Substitutions in an antibody Fv modelled against a cyanobacterial DUF2949 protein

The target is a DUF2949 domain-containing protein from Cyanobacteriota: MKIFPNTRLLKFLRDELAVPEKSIASALQQSDQDTSLFPIVLWQDGLISLEQLDQIFDLLASTYGAGNRAQF

The starting Fv, numbered sequentially along each chain, is: VH: EVQLVQSGPELKKPGASVKVSCKASGYTFTNYMMNWVRQAPGQGLEWMGWIRTNTGKPTYADDFKGRFVFSLDTSVSTAYLQISSLKAEDTAVYYCERGIVRGNWGQGTLVTVSS VL: DIQVTQSPSSLSASVGDRVTITCITSTDIRPILNWYQQKPGKVPKLLISGASYLRPGVPSRFSGSGSGTDFTLTISSLQPEDVATYYCLQFYKKSGTFGQGTKVEIK

Backbone model:
């Protein structure tokens, strides 16, 4: 599943977590925009905490439902 | 090209110490954590822990809290694994891996502990 | 520590067979699980990251699924070059745990 522009997740990262736009763009590219891999790349690269990683997976579950691999 | 080149094989006696090196190239060393993985002969993979290369903060699996120490020299883009008070059961291949989801592995370092 | 139960410990199948390997975790680990292949005498190779993302260069016959506690690696049509031991790794929070491995052989 791919991440689309202007999603709730991308707004959450920019507006609530204050992750730099360049870092978001780099992590999207490195993860091939995959919904499961993208948050893990952010965490592995030190851009978000483990607690924020959990928040992101919770957000993905509420946004994408059964189509999100994080829901399986 | 990302490369992780580990130090050569070691033959040690019980009670000695060993320091395995993992020299990284082809990327910004401090941007990615470094994992350490062990494999005893004929056995499965064991996760030992990781070290944050930008802070030097290690995290160890429970079985590796004690005689096993991760360290860095960022000036030469190198991660180290030191094992003290070596035991026969420490005989294994030791691998470094860049990050967890990147797929870059060192070639492995065989440490043999025998009387 | 988070426990990982990988099954089966070994299997033997014919070329072209569908092969399924499972990892079950003692607690919800989200999709924070990788699959690795290790051919005899070689270093491990990351096949799948984040439960389901196929790494570039890995053949499309490999797929991964699952989130939470139940995870599956599937080889849709087993090939001779797939003879290897396969491992899952959970790396949720402050711990990592490999499954014990699944040795895959050709009949």
């Amino acid at each position: 599943m791919k991440i689309f522009p202007n999603t709730r997740l991308l707004k959450f990262l920019r507006d609530e977590l204050a992750v730099p736009e360049k870092s978001i763009a780099s992590a999207l590219q490195q993860s091939d925009q995959d919904t499961s891999l993208f948050p893990i790349v952010l965490w592995q690269d030190g851009l978000i905490s483990l607690e924020q990683l959990d928040q992101i997976f919770d957000l993905l579950a509420s946004t994408y439902g059964a189509g999100n691999r994080a829901q399986f | 090209e990302v490369q992780l080149v580990q130090s050569g094989p070691e033959l040690k006696k019980p009670g000695a110490s060993v320091k395995v090196s993992c020299k990284a190239s082809g990327y910004t060393f401090t941007n990615y954590m470094m994992n350490w993985v062990r494999q005893a002969p004929g056995q499965g993979l064991e996760w030992m822990g990781w070290i944050r290369t930008n802070t030097g903060k290690p995290t160890y699996a429970d079985d590796f809290k004690g005689r096993f120490v991760f360290s860095l020299d960022t000036s030469v883009s190198t991660a180290y694994l030191q094992i003290s008070s070596l035991k026969a059961e420490d005989t294994a291949v030791y691998y470094c891996e860049r990050g967890i989801v990147r797929g870059n592995w060192g070639q492995g370092t065989l440490v043999t502990v025998s009387s | 520590d988070i426990q990982v139960t990988q099954s089966p410990s070994s299997l033997s199948a014919s070329v072209g067979d569908r092969v399924t390997i499972t990892c079950i975790t003692s607690t919800d680990i989200r999709p924070i699980l990788n699959w690795y292949q290790q051919k005899p005498g070689k270093v491990p190779k990351l096949l799948i990251s984040g439960a389901s993302y196929l790494r570039p260069g890995v053949p499309s016959r490999f797929s991964g699924s699952g989130s939470g506690t139940d995870f599956t690696l599937t080889i849709s049509s087993l090939q001779p070059e797939d003879v290897a031991t396969y491992y899952c790794l959970q790396f949720y929070k402050k711990s990592g745990t490999f499954g014990q491995g699944t040795k895959v052989e050709i009949k």

All structures and effects described here come from computational prediction, and none has been measured.

The first design combines heavy-chain Ile100 to Asp with light-chain Arg30 to Glu and Lys93 to Tyr. Predicted binding is much weaker than for the starting Fv, which remains the baseline, and no reliable pose emerges. Light-chain Arg30 normally forms salt bridges with target Asp54 and Asp58 and rests against Phe57, so Glu would replace attraction with repulsion. That is a plausible cause, though the other substitutions also disturb residues near target Gln44 and Leu50.

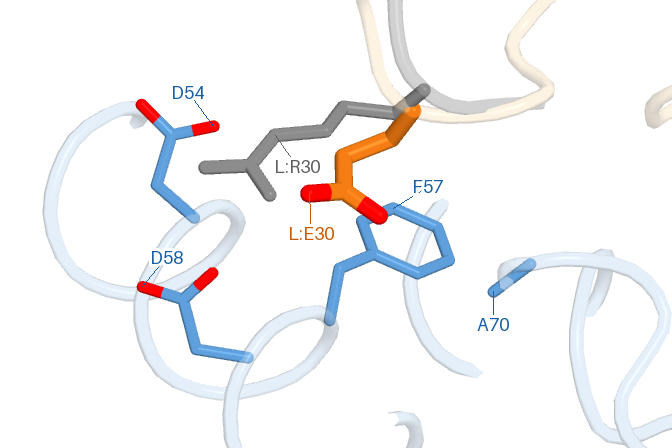
Light-chain Arg30 to Glu is overlaid on the baseline pose near target Asp54, Phe57 and Asp58, with the old side chain gray, the new one orange and the target blue. Only one of the repeated predictions is pictured each time, with dashes for its possible hydrogen bonds; the text goes by what most predictions agree on, which may be fewer bonds.

Heavy-chain Ile100 to Tyr, together with light-chain Arg30 to Tyr and Tyr92 to Arg, makes predicted binding much weaker, and the model cannot settle on a placement. Tyr at light-chain position 30 cannot reproduce the salt bridges, while light-chain Tyr92 gives up a ring that both contacts target Asp54 and hydrogen bonds to it. Moving the positive charge to another loop apparently does not compensate.

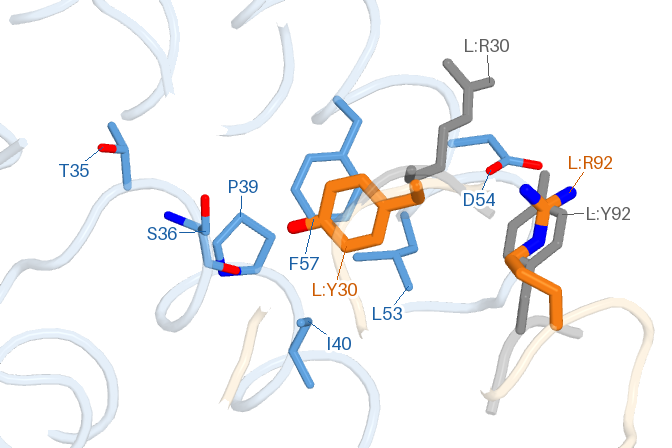
Light-chain Arg30 to Tyr and Tyr92 to Arg are overlaid on the baseline pose near target Ile40, Asp54 and Phe57.

Next come heavy-chain Gly99 to Asn and Ile100 to Leu, plus light-chain Gly50 to Asn. Predicted binding is weaker, with an uncertain pose. The original heavy-chain pair only grazes target Gln44, as light-chain Gly50 does Ser36 and Ile40, so little direct contact is at stake. The glycines may instead provide clearance or allow backbone shapes that other residues resist.

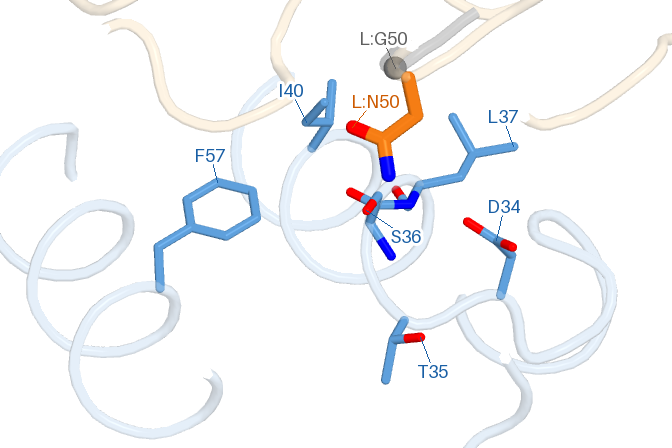
Light-chain Gly50 to Asn is overlaid on the baseline pose near target Ser36, Leu37 and Ile40.

With light-chain Tyr53 to His and Tyr92 to Arg, predicted binding is far weaker and no dependable complex forms. Light-chain Tyr53 lies against target Asp32, Asp34 and Leu37 and hydrogen bonds to Asp32, and the smaller His probably covers that patch less well. Replacing light-chain Tyr92 also removes its ring from target Asp54, so either substitution could be responsible.

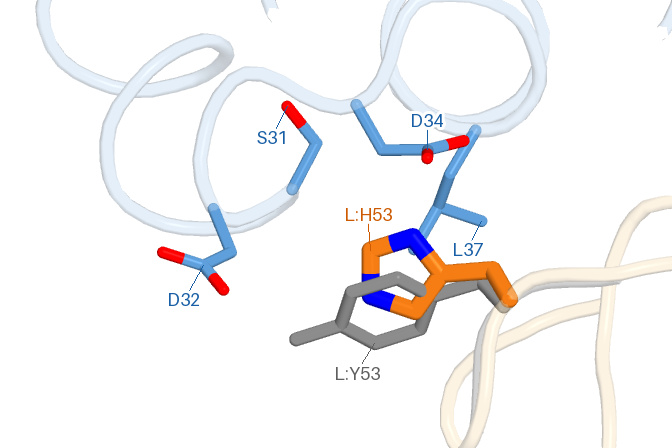
Light-chain Tyr53 to His is overlaid on the baseline pose near target Asp32, Asp34 and Leu37.

Pairing heavy-chain Arg102 to Tyr with light-chain Ile32 to Leu gives much stronger predicted binding, and this design becomes the baseline. Heavy-chain Tyr102 keeps the hydrogen bond to target Gln30 and trades the salt bridge with Asp45 for packing against Gln44. Light-chain Leu32 touches target Ile40 and Phe57, just as Ile did, and light-chain Lys94 gains contact with target Leu50. A better overall fit may outweigh the lost charge pair, but neither substitution is tested alone.

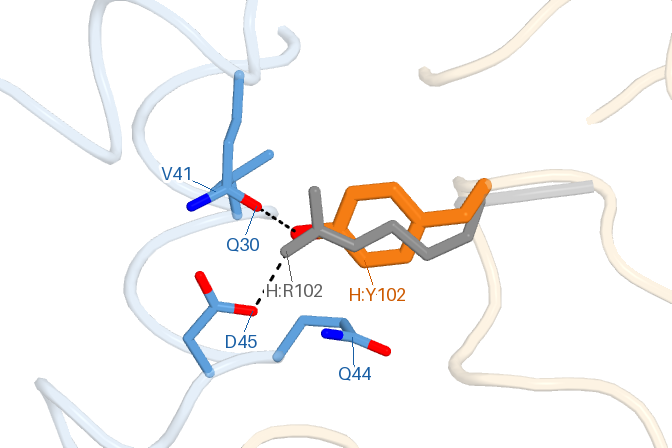
Heavy-chain Arg102 to Tyr is shown with target Gln30, Val41, Gln44 and Asp45.

The next design takes heavy-chain Asn31, Arg52 and Val101 each to Leu. Predicted binding is much weaker, and the pose becomes unreliable. Heavy-chain Arg52 had been hydrogen bonding to the backbone of target Trp43 and Gln44, which a Leu side chain cannot do. Heavy-chain Val101 already fits against target Leu37 and Ile40, where extra length may crowd, while heavy-chain Asn31 only brushes target Asp45.

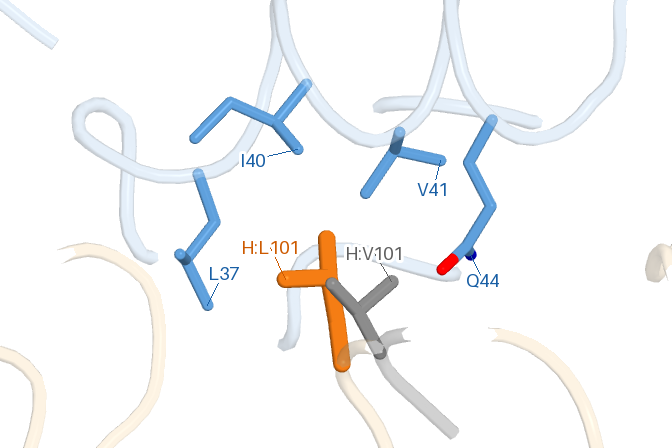
Heavy-chain Val101 to Leu is shown with target Leu37, Ile40, Val41 and Gln44.

Heavy-chain Arg52 to Lys and light-chain Tyr53 to Trp together give far weaker predicted binding. Lys keeps the charge but makes no lasting target contact, suggesting that the backbone hydrogen bonds need the reach and geometry of Arg. The new light-chain Trp sits against target Ser31, Asp32 and Leu37, losing the Asp34 contact and the hydrogen bond to Asp32.

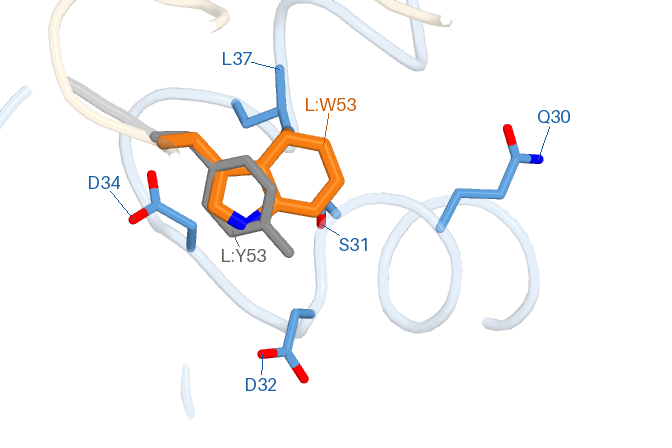
Light-chain Tyr53 to Trp is shown with target Ser31, Asp32, Asp34 and Leu37.

For heavy-chain Met33 to Trp with light-chain Lys94 to Phe, predicted binding is weaker. The heavy-chain Trp touches target Trp43 and Gln44, as Met did, and the light-chain Phe adds Trp43 to its Leu50 contact. Light-chain Leu32 and Tyr92 also gain packing, but heavy-chain Arg52 loses its hydrogen bond to the target Trp43 backbone. The added bulk may displace an interaction worth more than the new contacts.

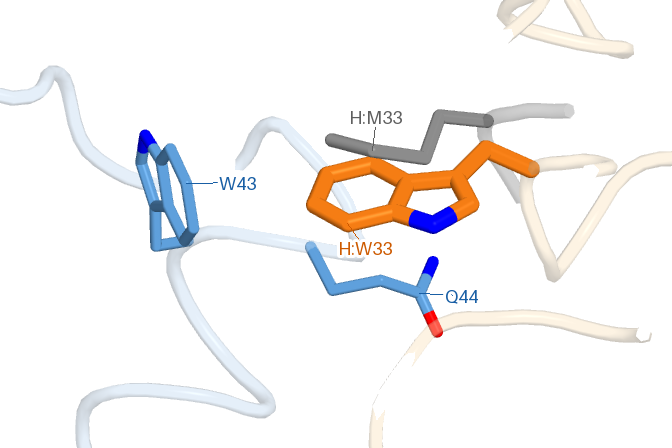
Heavy-chain Met33 to Trp is shown with target Trp43 and Gln44.

Combining heavy-chain Tyr102 to Asn with light-chain Leu32 to Met and Tyr53 to Phe leaves predicted binding essentially unchanged, so the baseline stays. The heavy-chain Asn hydrogen bonds to target Gln44 instead of Gln30, and the light-chain Met reaches target Trp43 and Leu53 as well as Ile40 and Phe57. Light-chain Phe53 keeps the packing of Tyr without its hydrogen bond. The ring seems to matter more than the hydroxyl there, although gains and losses could be cancelling.

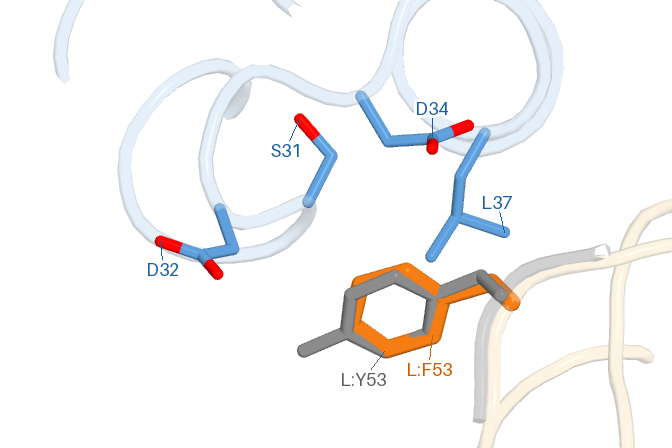
Light-chain Tyr53 to Phe is shown with target Asp32, Asp34 and Leu37.

When heavy-chain Tyr102 to Gln accompanies light-chain Gly50 to Leu, predicted binding is much weaker and the placement is uncertain. Gln removes the ring beside target Gln44, but the similar Asn was tolerated in the previous design. Suspicion therefore leans toward light-chain position 50, where Leu may not fit beside target Ser36 and Ile40.

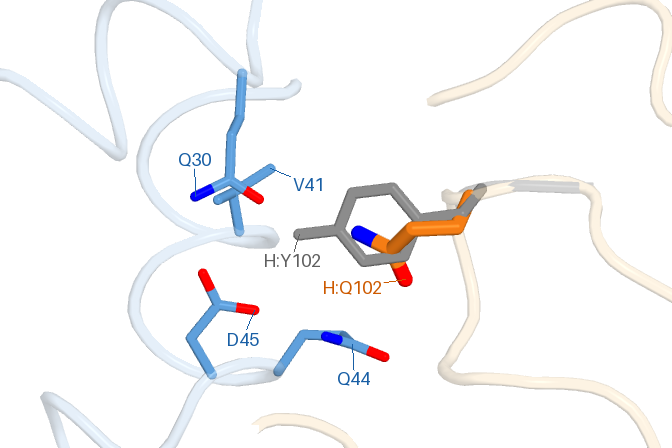
Heavy-chain Tyr102 to Gln is overlaid on the baseline pose near target Gln30, Gln44 and Asp45.

Heavy-chain Tyr32 to Arg plus Gly99 to Pro yields weaker predicted binding. Both old residues barely reach the target, whereas the Arg forms a salt bridge with target Asp45 and the Pro makes a backbone hydrogen bond to Gln44. Heavy-chain Val101 also gains target Val41, but heavy-chain Ile100 loses its backbone hydrogen bond to target Gln44. Proline may distort the loop, though the contacts alone do not explain the result.

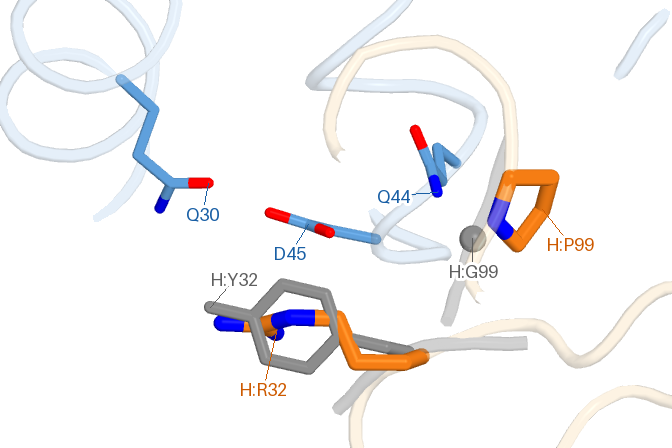
Heavy-chain Tyr32 to Arg and Gly99 to Pro are shown with target Gln30, Gln44 and Asp45.

Heavy-chain Tyr32 to His and Thr53 to Ala, with light-chain Pro31 to Ile, make predicted binding stronger, and all three pass into the new baseline. The His turns a marginal contact into a hydrogen bond with target Asp45. The Ile keeps target Ser36 and Phe57 and adds Ile40 and Phe72, plausibly covering that hydrophobic patch better. Heavy-chain position 53 has no consistent contact either way. Heavy-chain Tyr102 gains packing on target Val41 and Asp45, while heavy-chain Met33 loses target Trp43. The individual contributions cannot be separated.

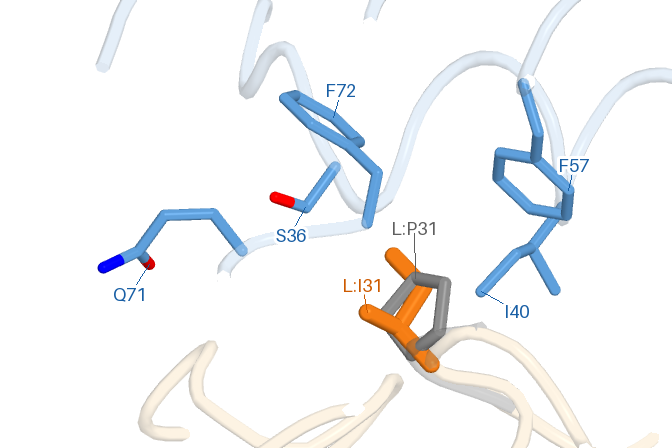
Light-chain Pro31 to Ile is shown with target Ser36, Ile40, Phe57 and Phe72.

The following design carries heavy-chain Trp50 to Asn and Gly99 to Thr, and light-chain Leu32 to Tyr. Predicted binding is far weaker, without a trustworthy pose. Asn removes the large ring resting on target Trp43, and Thr constrains a former glycine. Tyr may also be too bulky and polar for the site among target Ile40, Leu53 and Phe57, which has accepted Ile, Leu and Met.

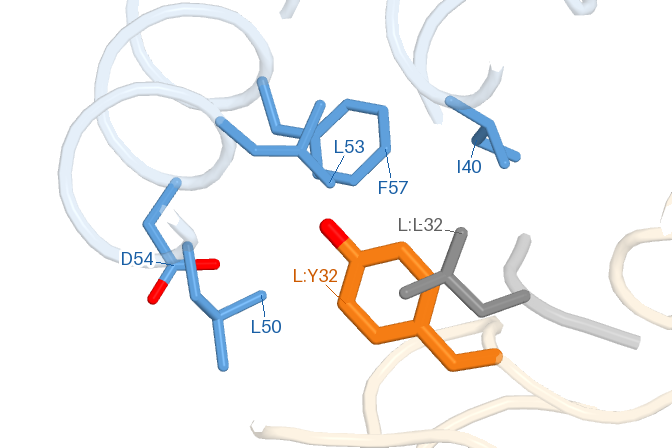
Light-chain Leu32 to Tyr is shown with target Ile40, Leu53 and Phe57.

With heavy-chain His32 to Leu and light-chain Tyr53 to Leu and Lys94 to Asn, predicted binding is much weaker. The heavy-chain Leu cannot hydrogen bond to target Asp45 and loses steady contact. The light-chain Leu keeps target Asp34 and Leu37 but lets go of Asp32 entirely. Light-chain position 94 only skims target Leu50 before and after, so the other two are likelier causes.

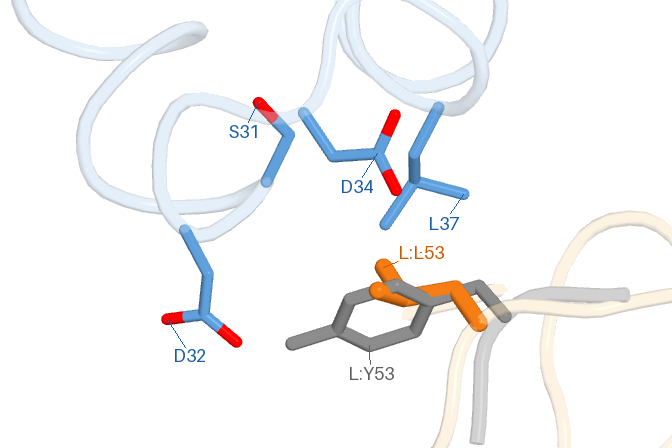
Light-chain Tyr53 to Leu is shown with target Asp32, Asp34 and Leu37.

Light-chain Tyr53 to His, this time alongside light-chain Gly96 to Pro, gives weaker predicted binding. His retains target Asp34 and Leu37 but, like Leu, loses Asp32. Light-chain position 96 has no steady target contact, yet heavy-chain Trp50 comes away from target Trp43, perhaps because Pro reshapes the neighbouring light-chain loop.

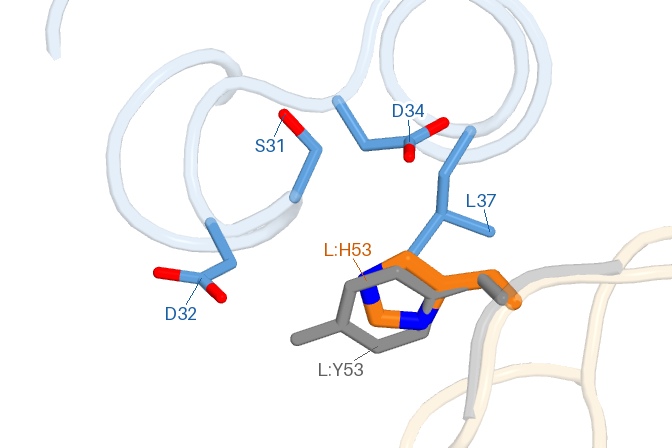
Light-chain Tyr53 to His is shown with target Ser31, Asp32, Asp34 and Leu37.

Heavy-chain Arg52 to Tyr and Tyr102 to Phe, combined with light-chain Gly50 to Pro, leave predicted binding far weaker and the pose unresolved. The design gives up the Arg that holds the target backbone, along with the hydroxyl of a Tyr that now hydrogen bonds to target Gln44 and Asp45. It also puts a rigid Pro beside target Ile40. Any of these could contribute.

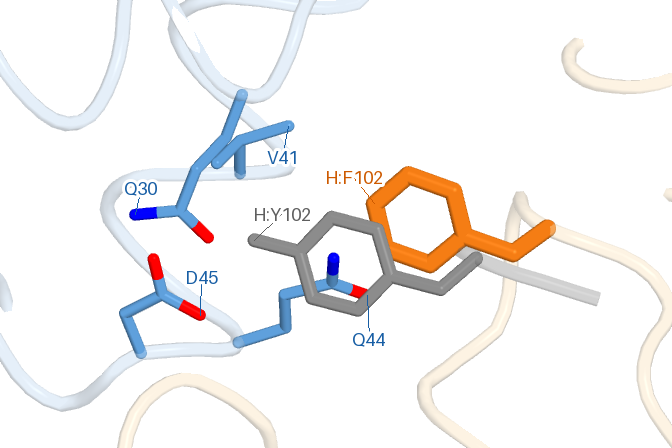
Heavy-chain Tyr102 to Phe is overlaid on the baseline pose near target Gln30, Val41, Gln44 and Asp45.

The best design overall carries heavy-chain Tyr32 to His, Thr53 to Ala and Arg102 to Tyr, plus light-chain Pro31 to Ile and Ile32 to Leu. Its predicted binding is much stronger than that of the starting Fv, with moderate confidence in the modelled interface.

Its sequence is: VH: EVQLVQSGPELKKPGASVKVSCKASGYTFTNHMMNWVRQAPGQGLEWMGWIRANTGKPTYADDFKGRFVFSLDTSVSTAYLQISSLKAEDTAVYYCERGIVYGNWGQGTLVTVSS VL: DIQVTQSPSSLSASVGDRVTITCITSTDIRILLNWYQQKPGKVPKLLISGASYLRPGVPSRFSGSGSGTDFTLTISSLQPEDVATYYCLQFYKKSGTFGQGTKVEIK

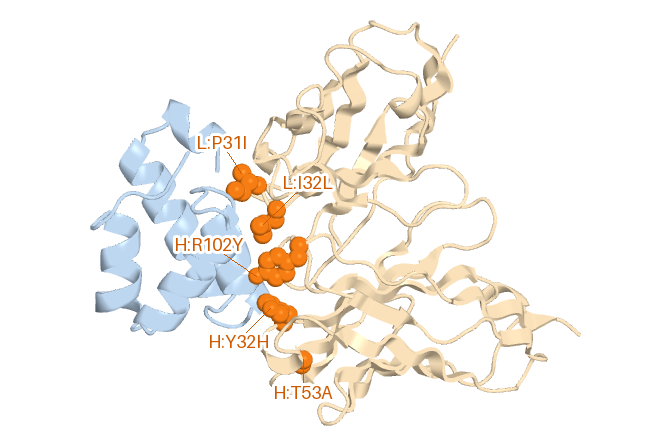
The final complex shows the target in pale blue, the Fv in pale orange and the side chains that differ from the start as orange spheres.

On the hydrophobic face of this target, the predictions favor aliphatic side chains at light-chain positions 31 and 32 against target Ile40 and Phe57. Heavy-chain Val101 covers target Leu37 and Ile40, while heavy-chain Trp50 and light-chain Phe91 meet target Trp43. Light-chain position 53 appears to want Tyr or Phe across target Asp32, Asp34 and Leu37.

Around that face, they favor specific polar partners: heavy-chain Arg52 for the backbone of target Trp43 and Gln44, heavy-chain His32 and Tyr102 near target Asp45, light-chain Arg30 for target Asp54 and Asp58, and light-chain Tyr92 beside target Asp54.

They disfavor replacing those two arginines, adding large rings around target Trp43, or substituting the glycines at heavy-chain position 99 and light-chain position 50. An extra salt bridge or more packing does not by itself mean stronger predicted binding. Because every design changes several residues, these preferences remain inferences from combinations.